# Side-chain replacements in a nanobody against an Arcanobacterium DUF7455 protein

A surface that mixes exposed hydrophobic groups with charges poses a chemical problem: a binder must cover the former without stranding the latter away from water. This site on a DUF7455 domain-containing protein from Arcanobacterium combines phenylalanines, leucines and a tyrosine with helical lysines and an aspartate-bearing loop. All structures and outcomes described here are computed, and none is an experimental measurement.

Target sequence: MNEKHEEFLESSNQDTYKLTTLDRCDACGAQAYVRAQMPFGVLLFCAHHAKKYQEKISQLATSVLDETYRIQA

Starting nanobody: QVQLVESGGGLVQAGGSLRLSCAASGFTVSRNTMRWYRQAPGKEREWVAAIEDDGGTTYYADSVKGRFTISRDNAKNTVYLQMNSLKPEDTAVYYCNVLRLKGDEDPGVYWGQGTQVTVSA

Co-folded model of the target and the binder:
């Protein structure tokens, strides 16, 4: 219990993105804005390839982190 | 069942060229996104090039753009990486990889065993 309050206060809501310029699209190597947890491992996608594979991602991923809102804002 | 076997690596002088091959079995290369990665000693594996499943669009890392060319030969079910103007920093184990996300085939990411490329100054 001792560290839980401090960990929460690290402000997951503000100016903290989980994906960085080091995260690259698995299809094309551009900056990734989507991370999909698949049964066979984690895949990263740029906005274009996330859209291309959206049906398969929706079908298979157990979780998806989508930060594509960053591109237009 | 799915197999990827790389070949064509070796020792080459800076400024030289090599052509890597990736022979695939258990799936059709033209229907899947095929990729090349490399890993230098003590470094993380890095993406190098890709050729897409639809239309064969190619992509390259900035560090190799203009020097490396990915291609495929559908009749041989083989992917190539033509490497020109090689530099010592290109020294690495090169891996072929398939990203299977289409159709009713078993989806997944599959790796070859790698082929060593060494570029001497």
């Amino acid at each position: 219990m001792n560290e839980k309050h401090e960990e929460f206060l690290e402000s997951s809501n503000q100016d903290t993105y989980k994906l960085t310029t080091l995260d690259r699209c698995d299809a094309c190597g551009a900056q990734a804005y989507v991370r999909a947890q698949m049964p066979f491992g984690v895949l990263l996608f740029c906005a274009h390839h996330a859209k291309k594979y959206q049906e398969k991602i929706s079908q298979l991923a157990t979780s998806v982190l989508d930060e594509t809102y960053r591109i237009q804002a | 069942q799915v197999q990827l076997v790389e070949s064509g690596g070796g020792l080459v002088q800076a400024g030289g060229s090599l052509r890597l091959s990736c022979a695939a079995s258990g799936f059709t290369v033209s229907r899947n996104t095929m990729r090349w990665y490399r890993q230098a000693p003590g470094k993380e594996r890095e993406w190098v090039a890709a050729i897409e499943d639809d239309g064969g669009t190619t992509y390259y890392a900035d560090s190799v753009k203009g020097r490396f060319t990915i291609s495929r030969d559908n009749a041989k079910n083989t992917v190539y990486l033509q490497m020109n103007s090689l530099k010592p920093e290109d020294t690495a184990v090169y891996y072929c990889n398939v990203l299977r996300l289409k159709g009713d085939e078993d989806p997944g990411v599959y790796w070859g065993q790698g082929t060593q490329v060494t570029v001497s100054a």

Numbering runs sequentially along each chain and follows no antibody scheme. Every replacement is in the nanobody, and each design is built from and compared with the baseline, the best sequence up to that point.

## p.Arg35Gln and p.Leu101Thr

In CDR1, Arg35 forms a salt bridge and a backbone hydrogen bond with target Asp26, while Leu101 in CDR3 rests against target Leu43, Phe45 and Tyr53. Predicted binding is much weaker, and no reliable pose emerges. The lost charge or the smaller, more polar threonine could be responsible.

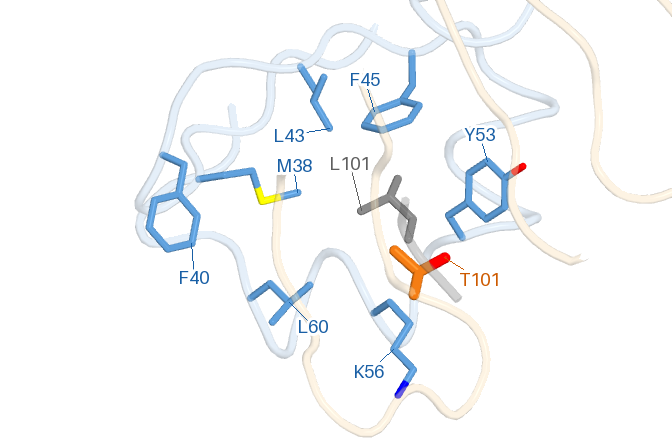
The p.Leu101Thr site with target Leu43, Phe45 and Tyr53; close-ups show old side chains in gray, new ones in orange and target residues in blue. Here and below, any dashes link polar atoms that lie close in one sampled model; the text counts only contacts that most of the models share.

## p.Asp53Ser and p.Leu101Gln

Asp53 in CDR2 pairs with target Lys52, and Leu101 covers the hydrophobic patch around target Phe45. The design ranks far lower, with its placement uncertain. Serine cannot form the salt bridge, and glutamine's amide probably suits that patch poorly.

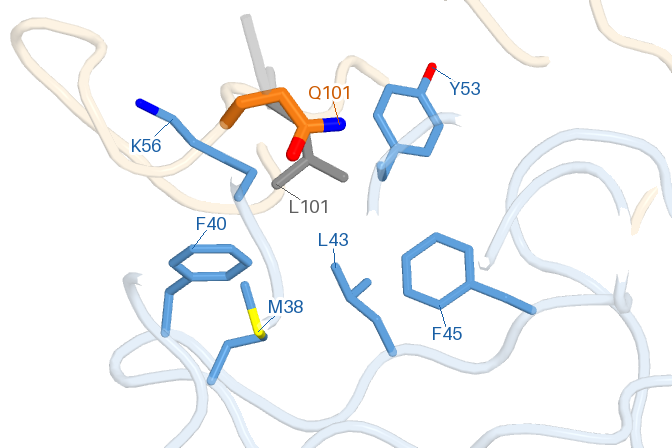
p.Leu101Gln overlaid on the baseline pose, with target Leu43, Phe45 and Tyr53.

## p.Pro107Trp and p.Gly108Tyr

Within CDR3, Pro107 lies against target Phe40 and Leu60, and Gly108 grazes Phe40. These replacements are predicted to destabilize the complex severely, leaving no dependable model. Adjacent large rings may crowd the interface or reshape the loop.

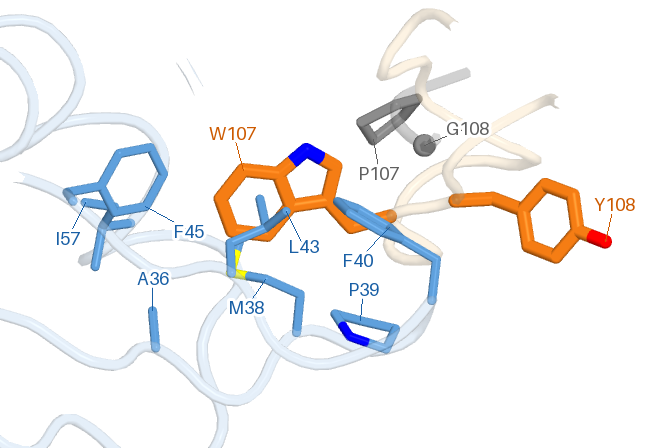
p.Pro107Trp and p.Gly108Tyr overlaid on the baseline pose, with target Met38, Phe40 and Leu43.

## p.Glu52Tyr and p.Tyr59Gly

In CDR2, Glu52 hydrogen-bonds to target His49 and pairs with target Lys52, while Tyr59 leans on target Cys28. The combination is predicted to be very harmful, and the pose is unresolved. Added bulk at 52 and a missing ring at 59 are both plausible causes.

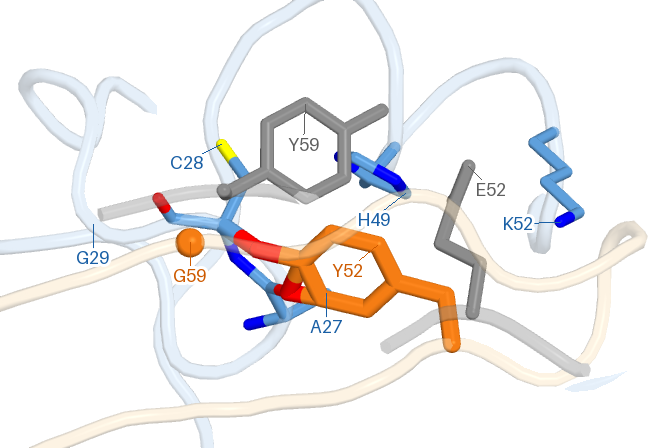
p.Glu52Tyr and p.Tyr59Gly with target Cys28, His49 and Lys52.

## p.Thr33Ile and p.Glu52Asp

Thr33 in CDR1 hydrogen-bonds to target Tyr53, and Glu52 reaches target His49 and Lys52. Predicted binding is stronger, and this design becomes the baseline.

Ile33 sits against target Ala27 and Tyr53, whereas the shorter Asp52 only brushes target Lys52. Nanobody Leu99 gains contact with target Asp26, and framework Tyr37 loses its hydrogen bond to that residue. Nonpolar burial at 33 may outweigh the lost polar contacts, although neither replacement is tested alone.

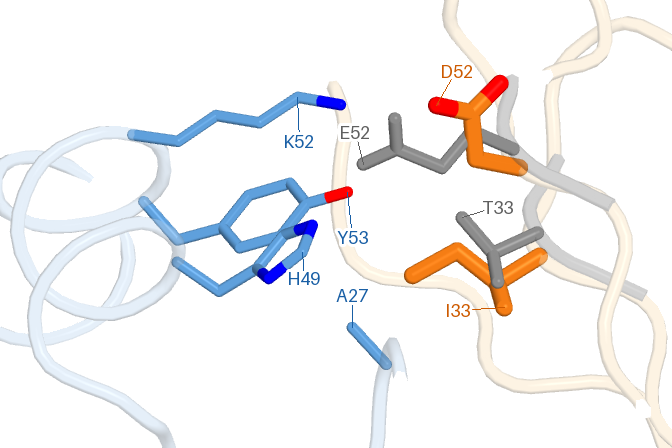
p.Thr33Ile and p.Glu52Asp with target Ala27, His49, Lys52 and Tyr53.

## p.Arg35Trp and p.Leu99Met

Arg35 binds target Asp26, and Leu99 in CDR3 touches target Asp26 and Leu43. This pair ranks far below the baseline and yields no trustworthy pose. The rigid indole may be too large, or methionine may fit less snugly than leucine.

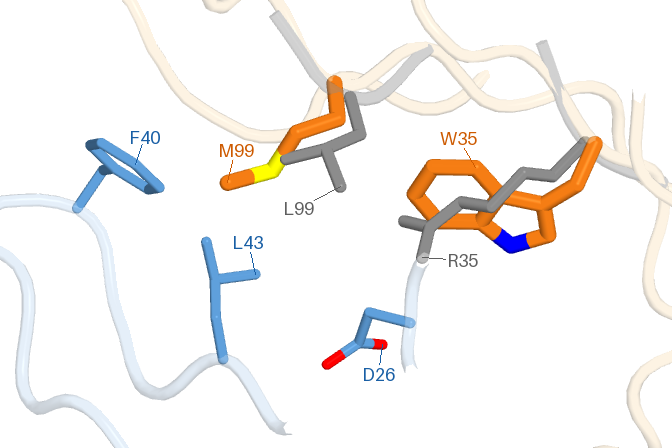
p.Arg35Trp and p.Leu99Met overlaid on the baseline pose, with target Asp26, Phe40 and Leu43.

## p.Arg35Tyr and p.Leu101Val

The original side chains again face target Asp26 (Arg35) and target Leu43, Phe45 and Tyr53 (Leu101). Predicted binding is much weaker, with no settled placement. Valine is hydrophobic but may be too short to span the patch, though the ring at 35 could equally be at fault.

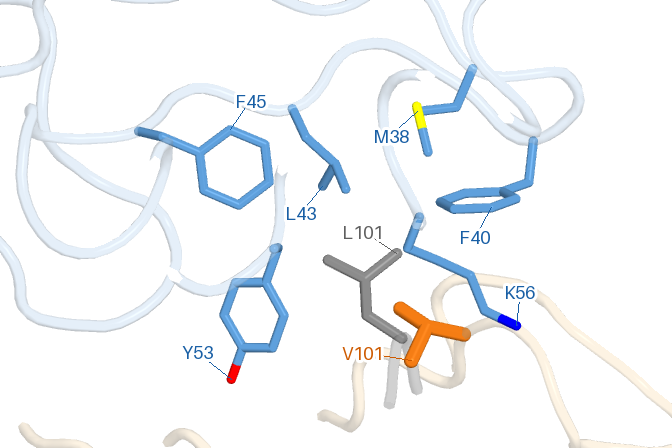
p.Leu101Val overlaid on the baseline pose, with target Leu43, Phe45 and Tyr53.

## p.Asp52Glu and p.Asp54Ser

Asp52 is at the fringe of target Lys52, whereas its CDR2 neighbor Asp54 lies along that lysine and forms a salt bridge. The design ranks lower. Glu52 recovers its bonds to target His49 and Lys52, but Ser54 scarcely reaches the lysine. An acid at 54 therefore seems worth more than those recovered bonds, unless glutamate itself carries a cost.

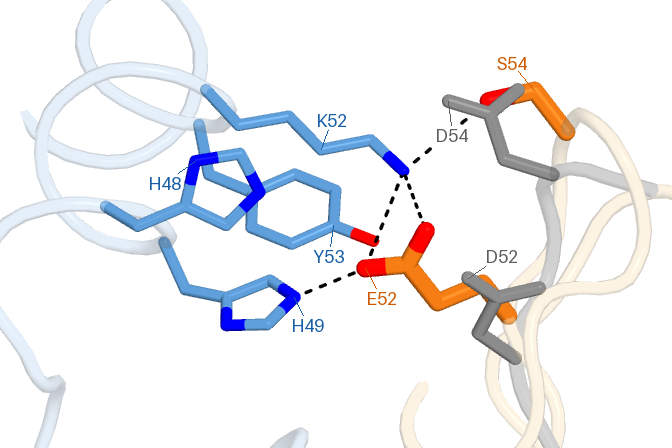
p.Asp52Glu and p.Asp54Ser with target His49 and Lys52.

## p.Tyr59Ala and p.Pro107Asn

Tyr59 contacts target Cys28 and His49, and Pro107 contacts target Phe40 and Leu60. Together the replacements are predicted to be harmful. Ala59 retains only Cys28 and Asn107 only Leu60, while nanobody Lys102 comes close to target Lys52. Reduced burial and repulsion between the lysines may both contribute.

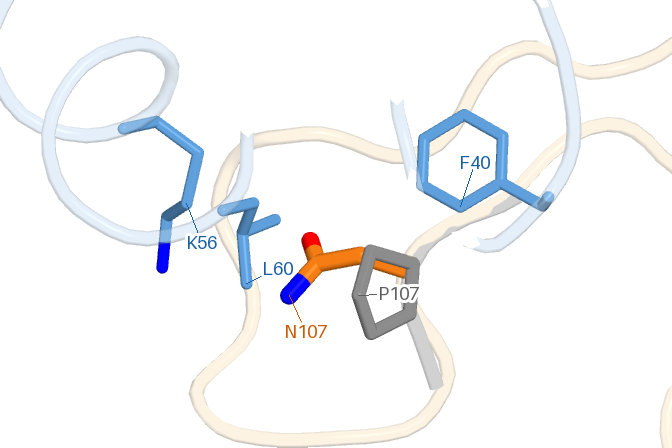
p.Pro107Asn with target Phe40, Lys56 and Leu60.

## p.Ile33Asn and p.Leu101Pro

Both old residues touch target Tyr53, with Ile33 also meeting target Ala27 and Leu101 meeting target Leu43 and Phe45. The pair is predicted to destabilize the complex greatly, and its geometry is uncertain. Hydrophobic cover probably shrinks around the tyrosine, and proline may also distort CDR3.

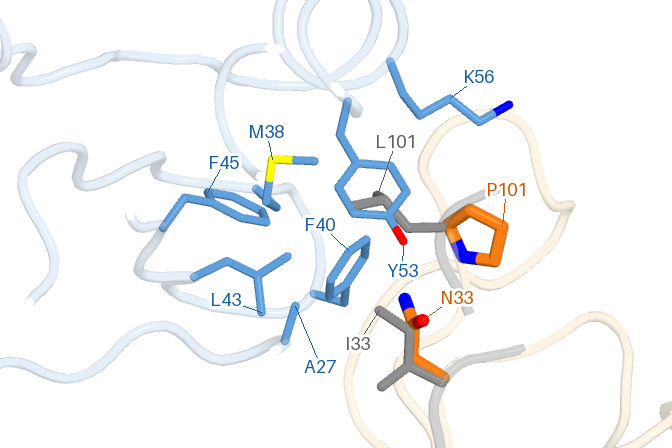
p.Ile33Asn and p.Leu101Pro overlaid on the baseline pose, with target Ala27, Phe45 and Tyr53.

## p.Arg35Ile and p.Gly103Asp

Arg35 holds its salt bridge and backbone hydrogen bond to target Asp26, and Gly103 in CDR3 skims target Lys56. The replacements are predicted to stabilize the complex, and both enter the baseline.

Ile35 hardly touches target Asp26, and Leu99 loses contact with it, but the nanobody framework takes over. Tyr37 regains its hydrogen bond to the aspartate, and Trp47 settles against it and bonds to its backbone. Asp103 makes a backbone hydrogen bond with target Lys56. The compact isoleucine may let the framework approach, so the arginine salt bridge appears dispensable.

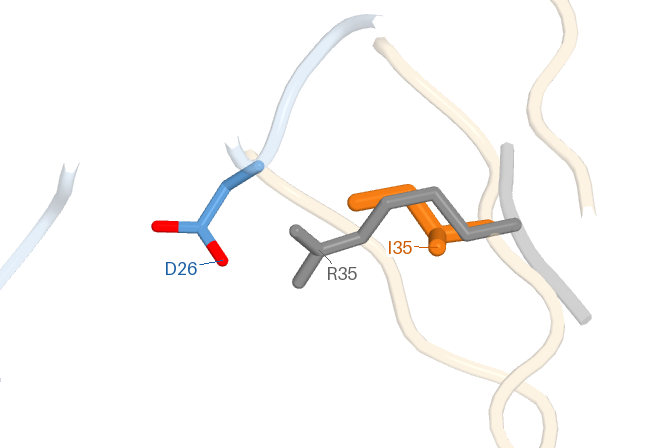
p.Arg35Ile with target Asp26.

## p.Asp53Asn and p.Asp103Asn

Nanobody Asp53 pairs with target Lys52 and hydrogen-bonds to target Tyr53, while Asp103 has its backbone bond to target Lys56. Predicted binding is far weaker, and no credible pose remains. The amides preserve size but remove charge, suggesting that this lysine-bearing helix favors acidic partners. Position 53 is the likelier cause, since earlier baselines dock without an acid at 103.

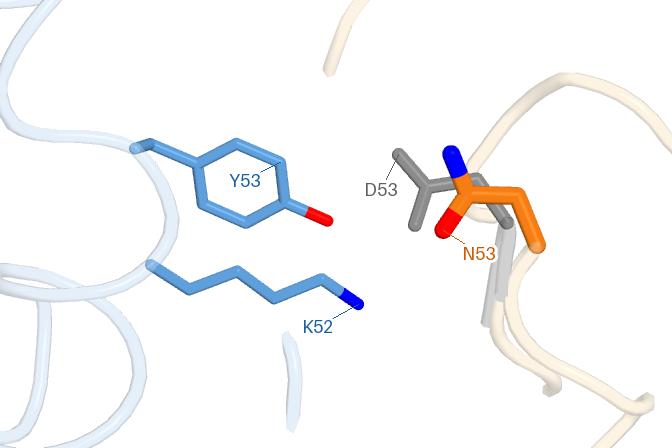
p.Asp53Asn overlaid on the baseline pose, with target Lys52 and Tyr53.

## p.Pro107Val and p.Val109Ser

Pro107 and Val109 in CDR3 both lie on target Phe40, and the proline also meets target Leu60. This design ranks higher and becomes the baseline.

Val107 keeps those contacts and adds target Lys56, and Ser109 still touches Phe40. Nanobody Leu99 now reaches Phe40 too, although Asp54 no longer lies closely along target Lys52. Releasing proline's backbone constraint while keeping a compact nonpolar group may improve the fit, but serine's share is unknown.

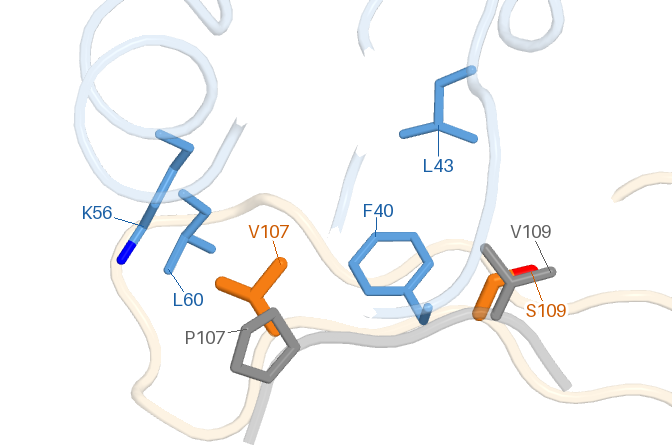
p.Pro107Val and p.Val109Ser with target Phe40, Lys56 and Leu60.

## p.Ile35Met and p.Ser109Glu

Ile35 lightly touches target Asp26, and Ser109 adjoins target Phe40. The pair is predicted to be strongly harmful, with no convincing pose. A longer chain at 35 may obstruct the framework, or a carboxylate may be poorly accommodated beside the phenyl ring.

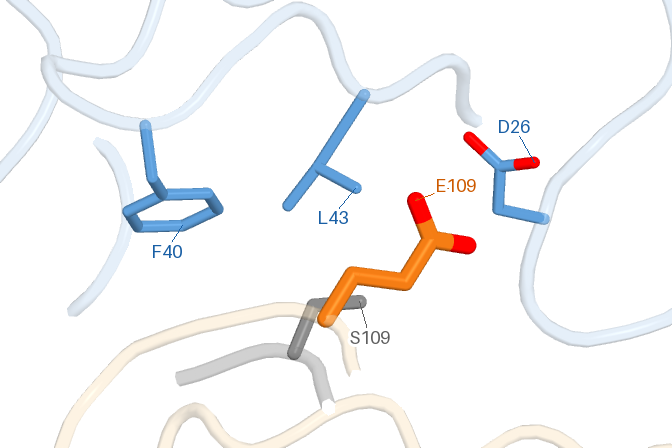
p.Ser109Glu with target Asp26, Phe40 and Leu43.

## p.Gly55Asp and p.Asp103Gly

Gly55 in CDR2 has no persistent target contact, and Asp103 now only grazes target Lys56. The changes are predicted to be harmless, ranking about level with the baseline, which is retained.

Asp55 also makes no lasting contact, Gly103 forms a backbone hydrogen bond with target Lys56, and Leu99 loses target Phe40. The acid at 103 thus seems optional, which points tentatively to p.Arg35Ile as the source of their earlier joint gain.

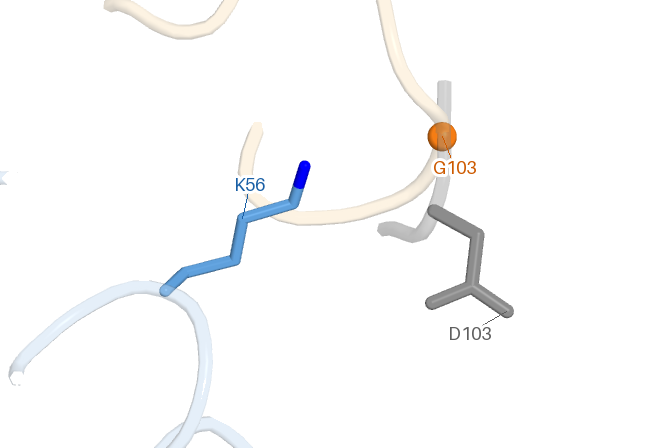
p.Asp103Gly with target Lys56.

## p.Asp103Tyr and p.Gly108Tyr

Asp103 and Gly108 make only glancing contact with target Lys56 and Phe40, respectively. The design ranks much lower. The nanobody adopts a different pose, in which Tyr103 has no steady partner and Tyr108 just reaches target Lys56. The rings may be incompatible with the previous shape of CDR3.

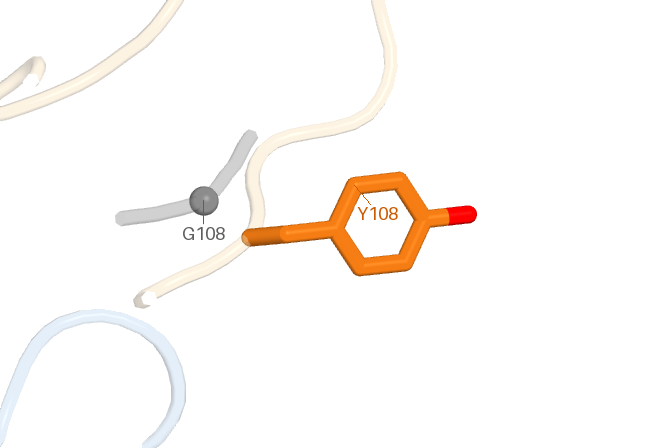
p.Gly108Tyr with the baseline nanobody overlaid on the new pose, and no target residue near enough to draw.

## p.Leu99Ile and p.Gly108Ala

Leu99 lies against target Phe40 and Leu43, with Gly108 at the edge of Phe40. Predicted binding is much weaker. Ile99 keeps Leu43 but exchanges Phe40 for target Asp26, and Ala108 remains peripheral. Nanobody Ile35 and Asp54 gain contact with target Asp26 and Lys52, respectively.

These shifts do not readily explain so large a loss. Every design that replaces Gly108 ranks far lower, so the loop may need glycine's flexibility, although a second replacement is always present.

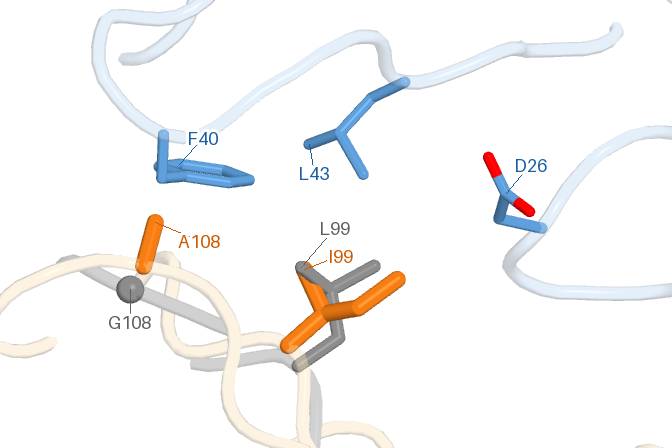
p.Leu99Ile and p.Gly108Ala with target Asp26, Phe40 and Leu43.

## p.Ile35Gly and p.Tyr59Met

Ile35 borders target Asp26, and Tyr59 rests on target Cys28. These replacements are predicted to destabilize the complex sharply, and no reliable pose is found. Glycine may leave a cavity, while methionine lacks the ring's flat surface.

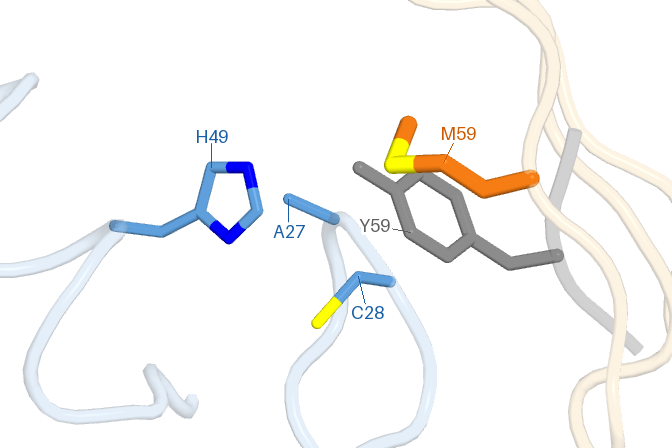
p.Tyr59Met with target Ala27, Cys28 and His49.

## The resulting nanobody

The best design overall carries p.Thr33Ile, p.Arg35Ile, p.Glu52Asp, p.Gly103Asp, p.Pro107Val and p.Val109Ser. It ranks far higher than the starting nanobody, and its interface is predicted with confidence.

Final sequence: QVQLVESGGGLVQAGGSLRLSCAASGFTVSRNIMIWYRQAPGKEREWVAAIDDDGGTTYYADSVKGRFTISRDNAKNTVYLQMNSLKPEDTAVYYCNVLRLKDDEDVGSYWGQGTQVTVSA

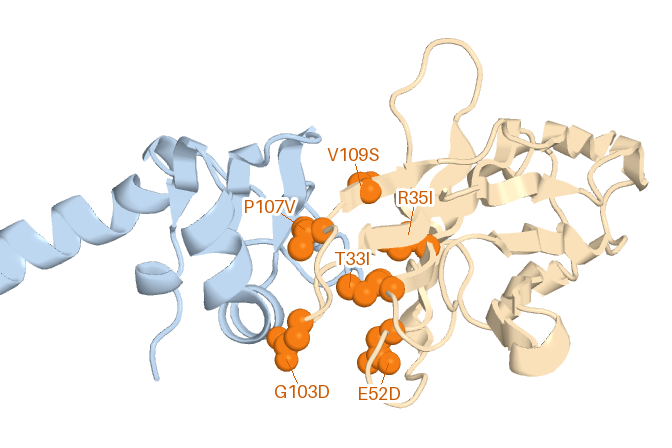
The whole final complex, with the target in pale blue, the nanobody in pale orange and side chains that differ from the start as orange spheres.

## What the target favors

The predictions favor medium-sized aliphatic side chains over the target's hydrophobic surface. Nanobody Ile33 covers Ala27 and Tyr53, Leu99 covers Phe40 and Leu43, Leu101 covers Phe45 and Tyr53, and Val107 covers Phe40, Lys56 and Leu60. A small serine at 109 suffices beside target Phe40.

Target Lys52 appears to want acids at nanobody positions 53 and 54, while a short aspartate serves at 52. The target loop from Asp26 to Gly29 is met by the nanobody's aromatic Tyr37, Trp47 and Tyr59, with isoleucine the favored neighbor at 35. Positions 55 and 103 appear to accept either glycine or aspartate.

Because all replacements come in pairs, individual assignments remain inferences. With that limit, the predictions argue against replacing Leu99, Leu101 or Gly108, neutralizing Asp53 or Asp54, removing the ring at 59, placing glutamate at 109, or introducing bulky aromatics at 35, 52, 103 or 107.